Researcher: This site on a MarR family transcriptional regulator from Alphaproteobacteria mixes exposed hydrophobic groups with charges of both signs. How does a minibinder cover the former while accommodating the latter?

The target sequence: MSILSPQNSIPDALPGPPFFGALLRVVWQHVRDRMLQAIHEAGFADFQEAHFAVFSFPLPDGMRPSELARQKRMSRQAVNYLLSQLEDLGYVERRAADGSDRRLVYLTPRGHEVVAAIFGCLRQLHEQWSKEVGKERFDDFVDVLKQLSTKAQEPTNR

The 64-residue starting binder: GKETFEEFKKRFARENGITVSDINDELNTLLYSLHHAINTGKKSLEAKMREEIQFSLDQWFKSQ

This is the structural model for those sequences.
């Protein structure tokens, strides 16, 4: 079901259009739900929504848990809890890299299959929405998202 | 021996007319999974990764 379908129209009630932040939240929640569904349909039913907190871009691959905690703006305790769950479920493993005293987080073969499911879902959504709103309009939307995301990741605003 | 992931990324960049610094986190993840699939003989995963990588490259070139 597409978020843009007329059959799921937003109820009329409030003066003026929704603030764009609320629109972003709704669209992102739908994307996340579709990714989780795709992961489950690929055979990984034990992958849980909470795992997206650490299994998102950048993914844990040769990464220190402390670095992941910093990037995700989470406590080290919370990150280690979720990584341990993912390890127990067989999506990641921790092992020493050559020349390192600390164990790094790596994807397992099951983890790599989850990556495939996620990117496949994102491509399908891209193609679906491109068709629904028009290729040129959707390409423009993606370009705006790229510009905004690049600016948001800069150490200082330009 | 086998091509390391860093060597694989350099070759990929040359073959596609980009630099290693053009490889963002998303493409890097896809390339790591492809490298894994090739090295472990996982043909189904390899095909999936090549498809997603091509899509990612197409989007990157559009934005240039």
């Amino acid at each position: 079901m597409s978020i843009l379908s007329p059959q799921n129209s937003i109820p009329d009630a409030l003066p003026g259009p929704p603030f764009f932040g609320a629109l972003l939240r709704v669209v992102w929640q739908h994307v996340r739900d579709r990714m989780l569904q795709a992961i489950h349909e690929a055979g990984f039913a034990d992958f849980q929504e909470a795992h997206f907190a650490v299994f998102s871009f950048p993914l844990p691959d040769g990464m220190r848990p402390s670095e992941l905690a910093r990037q995700k703006r989470m406590s080290r305790q919370a990150v280690n809890y979720l990584l341990s769950q993912l390890e127990d479920l067989g999506y990641v493993e921790r092992r020493a890299a050559d020349g390192s005293d600390r164990r790094l987080v790596y994807l397992t073969p099951r983890g790599h299959e989850v990556v495939a499911a996620i990117f496949g879902c994102l491509r399908q959504l891209h193609e679906q929405w491109s068709k629904e709103v028009g290729k040129e309009r959707f390409d423009d939307f993606v370009d705006v998202l790229k510009q905004l995301s690049t600016k948001a990741q800069e150490p200082t605003n330009r | 021996g086998k091509e390391t992931f860093e060597e694989f990324k350099k070759r990929f960049a040359r073959e596609n007319g980009i630099t290693v610094s053009d490889i963002n986190d998303e493409l890097n993840t896809l390339l790591y999974s492809l490298h894994h699939a090739i090295n472990t003989g996982k043909k189904s995963l390899e095909a999936k990764m090549r498809e997603e990588i091509q899509f990612s490259l197409d989007q990157w070139f559009k934005s240039q």

Modeller: Every structure and binding outcome here is computed, and none is measured. Each variant is compared with the template, meaning the best design so far.

Researcher: Take E51R, E52K and Q59S in binder helix 3. Both glutamates form salt bridges with target Arg123, Glu52 also meets target Phe119, and Gln59 grazes target His126 and Lys146. Is this variant predicted to bind less or more avidly?

Modeller: Less avidly, and the starting design stays. No reliable pose emerges. Positive charges facing Arg123 may repel it, but the three mutations cannot be separated.

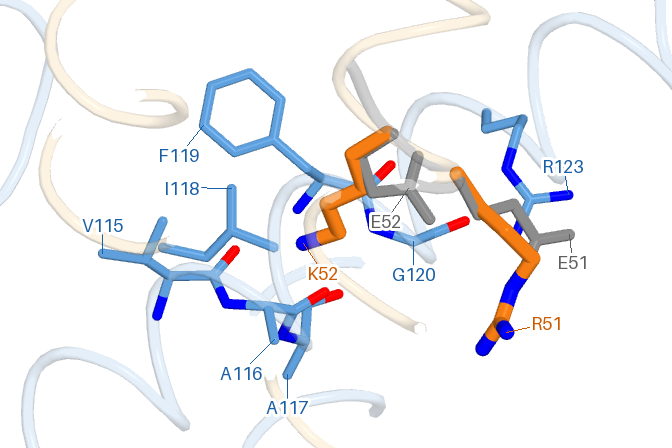
E51R and E52K overlaid on the earlier pose near target Phe119 and Arg123, with old side chains gray, new ones orange and target residues blue. Only one of the repeated predictions is pictured each time, with dashes for its possible hydrogen bonds; the text goes by what most predictions agree on, which may be fewer bonds.

Researcher: Binder Ile23 sits in a loop, with no lasting target contact. Does I23L weaken or strengthen predicted binding?

Modeller: It strengthens it, so I23L enters the template. Leu23 makes no lasting contact either, leaving the gain unexplained.

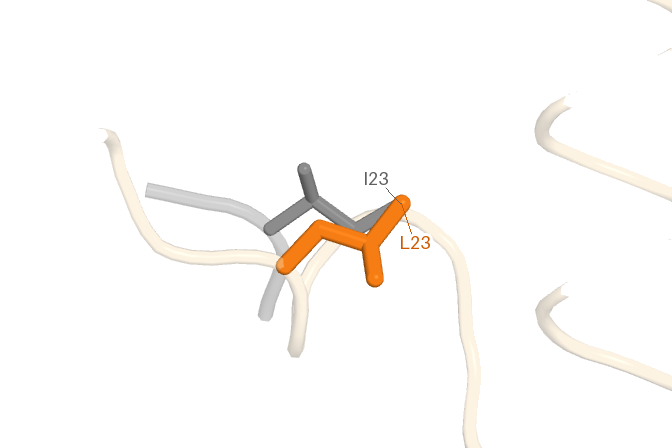
I23L, with no target residue near enough to draw.

Researcher: Consider E26Q and S33A in helix 2, with S63D in helix 3. Glu26 rests on target Phe119, Ser33 hydrogen-bonds to target His112, and Ser63 brushes target Lys146. Before I order this variant, does it hurt binding?

Modeller: Yes, predicted binding suffers badly, and the binder's placement is uncertain. Alanine lacks the hydroxyl for that hydrogen bond, which is one plausible contributor.

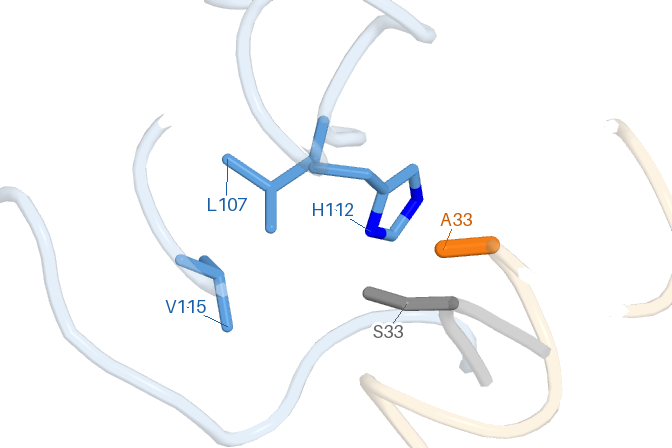
S33A with target Leu107, His112 and Val115.

Researcher: Thr29 in helix 2 lies against target Phe57 and Phe119. True or false: T29I changes binding very little.

Modeller: False; predicted binding deteriorates. Isoleucine might seem suited to aromatic neighbours, but there is no dependable pose. Perhaps its extra bulk fits poorly.

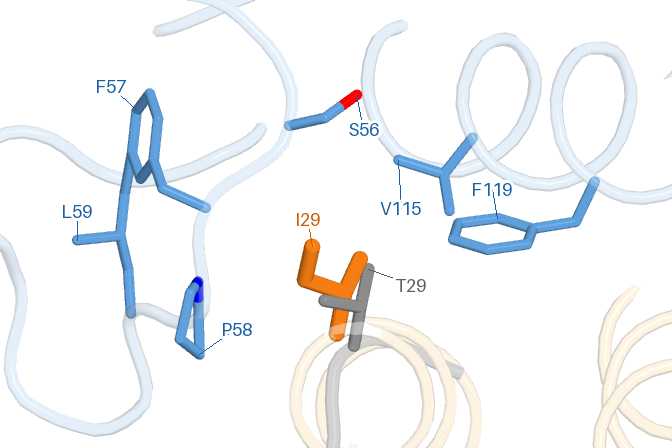
T29I among target Phe57, Leu59 and Phe119.

Researcher: Binder Gln59 only grazes target His126. Should Q59E bind less or more avidly than the template?

Modeller: Less avidly, by prediction. Glu59 lies against His126 and hydrogen-bonds to it, but also approaches target Asp139. Repulsion between the acids may outweigh the new bond in this template.

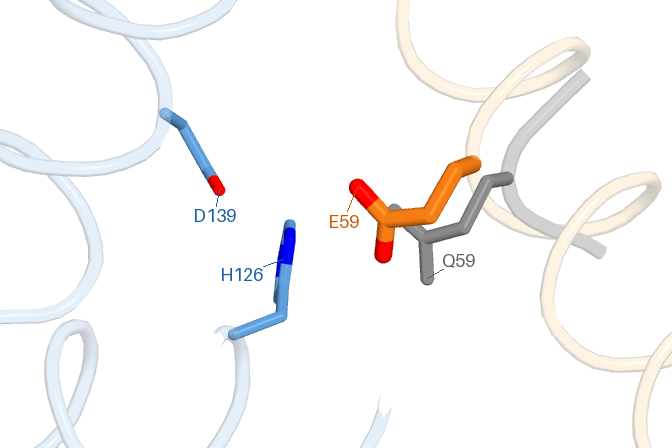
Q59E with target His126 and Asp139.

Researcher: Phe55 in helix 3 leans on target Arg123 and His126. Does F55M weaken or strengthen binding?

Modeller: It greatly weakens predicted binding, leaving no clear pose. A flat ring probably covers those side chains in a way that flexible methionine cannot.

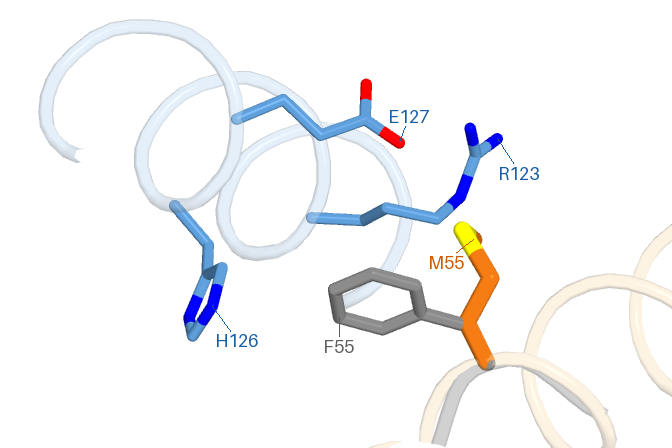
F55M overlaid on the earlier pose beside target Arg123, His126 and Glu127.

Researcher: S33V replaces the binder serine that hydrogen-bonds to target His112. Before it goes on the order sheet, does it hurt?

Modeller: Yes, computed binding suffers severely, and no trustworthy arrangement appears. Valine removes the hydroxyl and adds a branch, and either could spoil the fit.

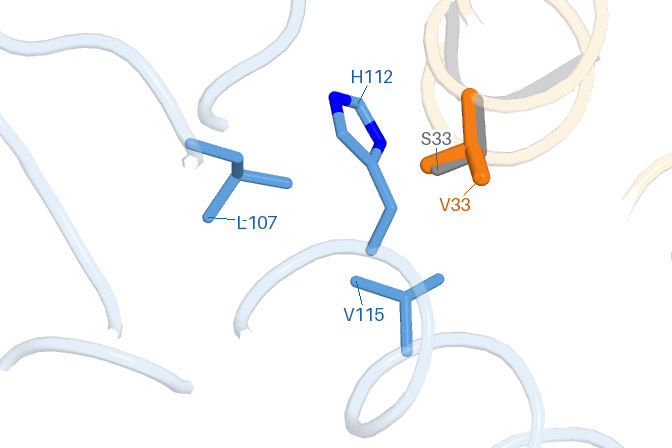
S33V overlaid on the earlier pose near target Leu107, His112 and Val115.

Researcher: S33R offers target His112 a long hydrogen-bond donor in place of that serine. True or false: binding hardly changes.

Modeller: False; predicted binding deteriorates sharply, with the pose unresolved. Taken with valine, this suggests that the position needs something both small and polar.

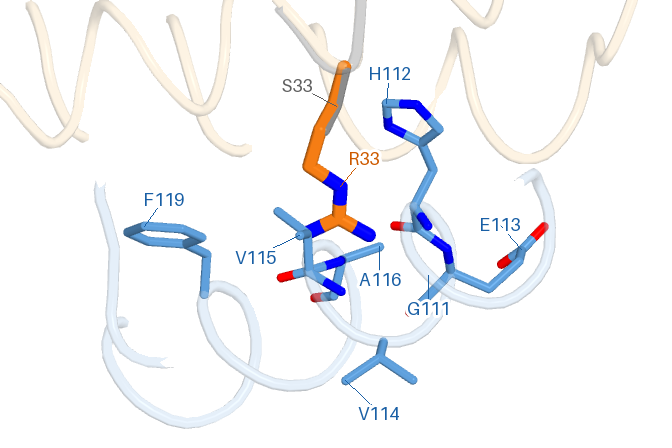
S33R overlaid on the earlier pose near target His112, Val115 and Ala116.

Researcher: Q59A trims the binder glutamine that skims target His126. Is binding less or more avid?

Modeller: Far less avid in the prediction, with no settled placement. So light a contact does not explain so large a loss.

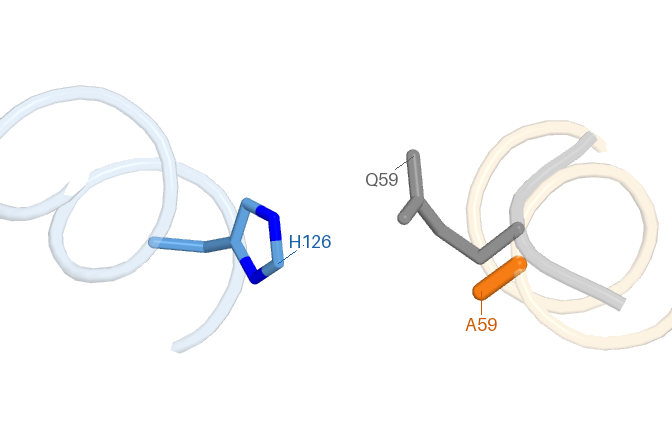
Q59A beside target His126.

Researcher: Asn28 in helix 2 has no persistent target partner. Does N28I weaken or strengthen binding?

Modeller: It weakens modelled binding. The pose is uncertain, and the contacts offer no reason.

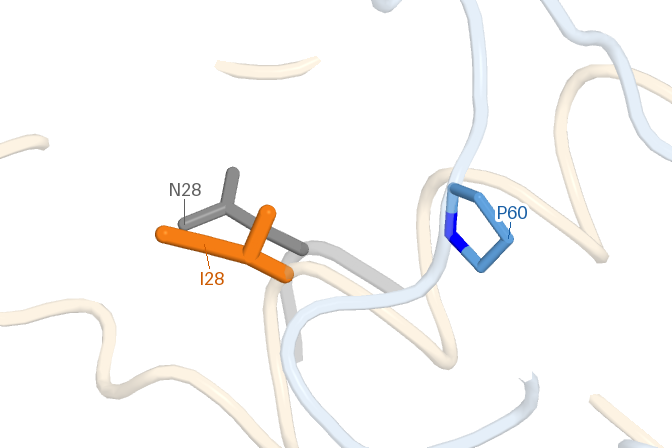
N28I near target Pro60.

Researcher: Now F5W in helix 1, with D25I and E26Y in helix 2. Phe5 touches target Pro60, Asp25 has no regular partner in this template, and Glu26 meets target Phe119. Would ordering these cost me binding?

Modeller: Yes, predicted binding suffers greatly, and no convincing complex forms. Larger rings might crowd the interface, though no single mutation can be blamed.

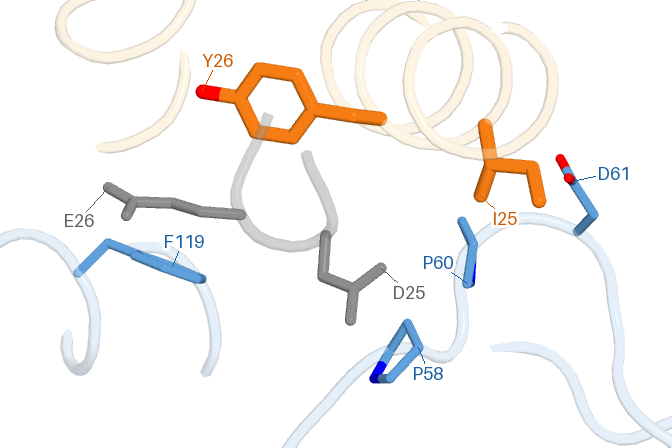
D25I and E26Y overlaid on the earlier pose near target Pro58, Pro60 and Phe119.

Researcher: E51K, Q59E and K62R all lie in helix 3. Glu51 pairs with target Arg123, Gln59 grazes target His126, and Lys62 sits near the like charge of target Lys135. True or false: together they change binding very little.

Modeller: False; predicted binding improves greatly, and all three join the template. Arg62 forms salt bridges with target Asp139 and Asp143, and binder Tyr32 gains a hydrogen bond to target Asp61. Yet Lys51 lies against positive Arg123, and Glu59 is near both aspartates of that acidic pair. Arginine's broad charged group may outweigh these repulsions, although its effect is not isolated. Q59E alone was unfavorable, so a losing mutation can travel within a winning set.

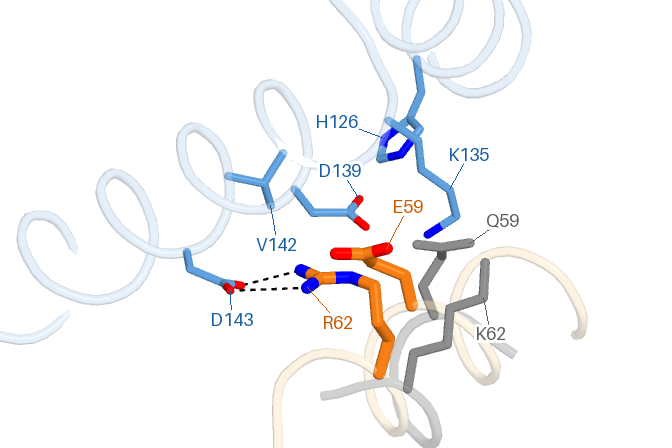
K62R and Q59E with target His126, Lys135, Asp139 and Asp143.

Researcher: Take E3L in a loop, K9M in helix 1 and L30M in helix 2. Only Leu30 has a steady partner, target Phe119. Does the variant bind less or more avidly?

Modeller: Much less avidly, as modelled, and without a reliable pose. Leucine's shape may suit Phe119 better, but the other mutations could affect the binder's fold.

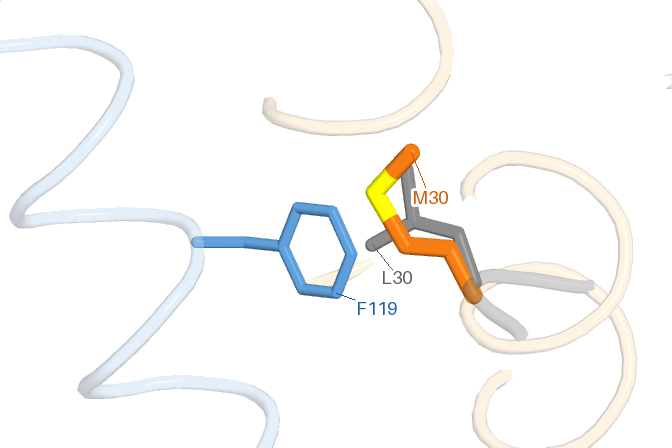
L30M overlaid on the earlier pose beside target Phe119.

Researcher: Binder Lys42 is in a loop and makes no consistent target contact. Does K42N weaken or strengthen binding?

Modeller: It strengthens predicted binding and is carried forward. Asn42 just brushes target Glu113, too little to account for the gain.

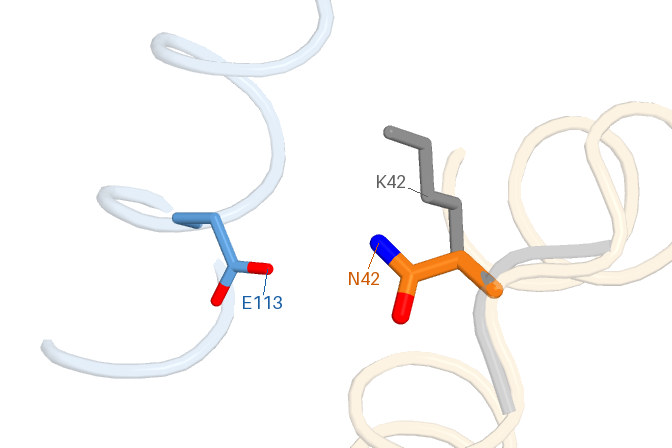
K42N near target Glu113.

Researcher: Consider S33A, F55L and R62S. Ser33 bonds to target His112, Phe55 covers target Arg123 and His126, and Arg62 bridges target Asp139 and Asp143. Before I order it, does this combination hurt?

Modeller: Yes, expected binding suffers heavily, and the placement is unclear. Removing a hydroxyl, a ring and a charge probably loosens several parts of the interface, in unknown proportions.

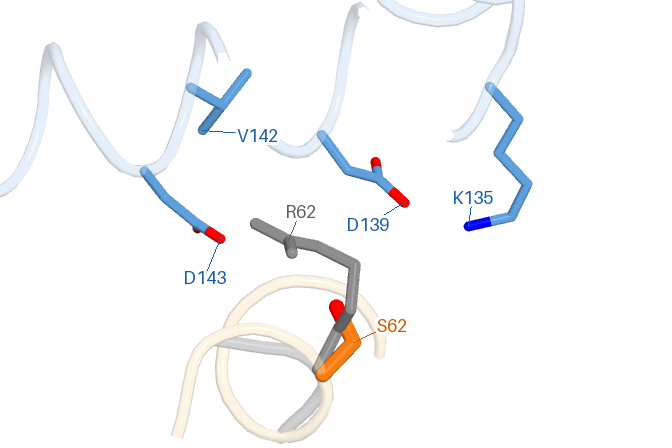
R62S overlaid on the earlier pose near target Asp139 and Asp143.

Researcher: L45Y, E59H and S63L change helix 3. Leu45 rests on target His112, Glu59 is near target Asp139 and Asp143, and Ser63 now hydrogen-bonds to target Lys146. True or false: binding changes very little.

Modeller: False; computed binding deteriorates steeply, with no dependable pose. Tyrosine may crowd His112, and leucine cannot keep the bond to Lys146. Any relief from removing the acid seems insufficient.

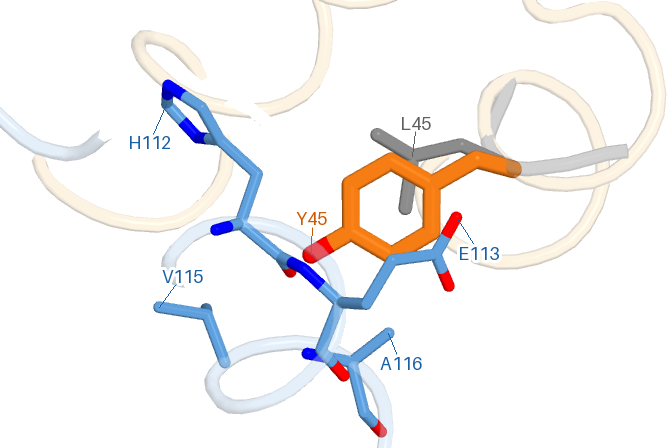
L45Y overlaid on the earlier pose near target His112, Glu113 and Ala116.

Researcher: L30P replaces the leucine on target Phe119, while E59Q and R62K restore the original residues near target Asp139 and Asp143. Is binding less or more avid?

Modeller: Far less avid, by prediction. Pro30 still touches Phe119, and Gln59 meets target His126. Lys62 pairs with Asp139 but misses Asp143 and approaches target Lys135.

Elsewhere, binder Thr29 and Glu52 gain contacts with target Val115 and Gly120, respectively, while binder Glu26, His36 and Lys51 lose their packing against target Phe119, Pro109 and Arg123. Proline may distort helix 2, compounding the lost salt bridge.

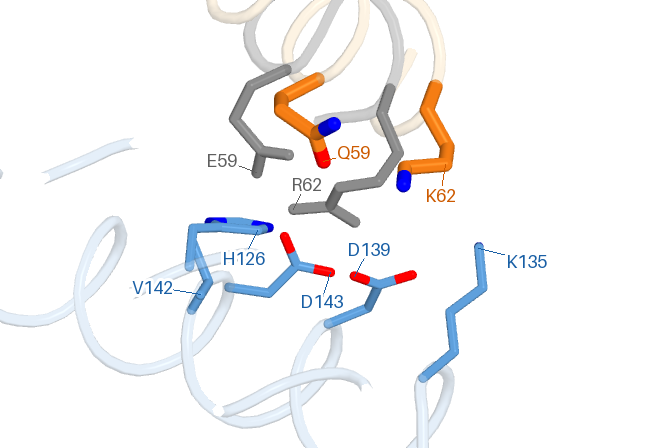
R62K and E59Q with target His126, Lys135, Asp139 and Asp143.

Researcher: What about R14K, D25K and R62K? Arg14 in helix 1 has no steady target contact, Asp25 skims target Pro58, and Arg62 bridges target Asp139 and Asp143. Do they weaken or strengthen binding?

Modeller: They greatly weaken predicted binding. Lys14 still has no partner, Lys25 settles against Pro58, and binder Glu59 meets target His126 while leaving Asp143. Lys62 again keeps only the Asp139 bridge and sits near target Lys135. That recurrence points toward arginine mattering here, though other mutations accompany it each time.

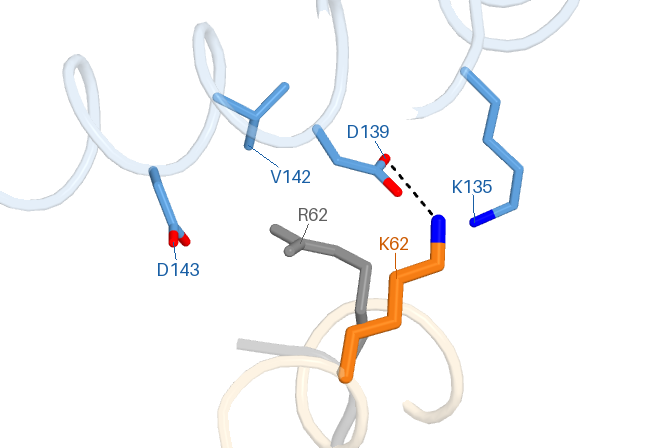
R62K with target Lys135, Asp139 and Asp143.

Researcher: Which design comes out best overall?

Modeller: The template carrying I23L, K42N, E51K, Q59E and K62R. It is predicted to bind far better than the start, and its interface is modelled with confidence.

Its sequence: GKETFEEFKKRFARENGITVSDLNDELNTLLYSLHHAINTGNKSLEAKMRKEIQFSLDEWFRSQ

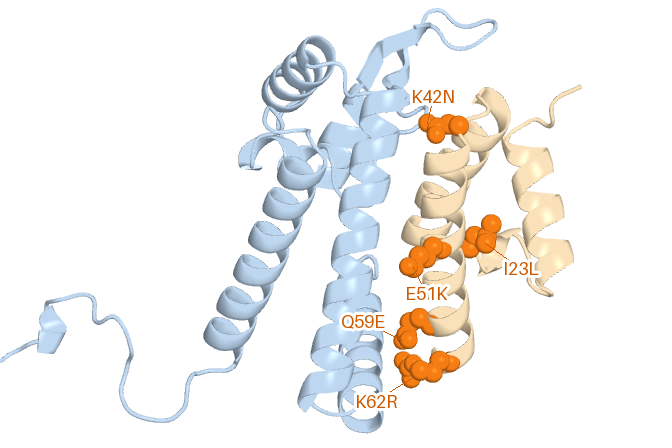
The whole final complex, with the target pale blue, the binder pale orange and side chains that differ from the start as orange spheres.

Researcher: What does this target want from a binder?

Modeller: The predictions favor an interface carried by helices 2 and 3. On helix 2, they favor small, polar Ser33 bonding to target His112, which binder Tyr32, His36 and Leu45 also surround. Binder Glu26, Thr29 and Leu30 cover the hydrophobic patch of target Phe57, Leu59 and Phe119.

On helix 3, they favor an aromatic ring at position 55 against target Arg123 and His126. The best model also pairs binder Lys48 with target Glu113, Glu52 with target Arg123, and Ser63 with target Lys146. At position 62, arginine appears preferable to lysine, probably because it reaches both target Asp139 and Asp143. Binder Lys51 and Glu59 are supported only in company with Arg62, while loop residues Leu23 and Asn42 help for reasons the contacts do not reveal.

The predictions argue against branched or long residues at binder position 33, isoleucine at 28 or 29, methionine at 55 and alanine at 59. Less directly, they discourage proline in helix 2 and making both 51 and 52 positive opposite target Arg123.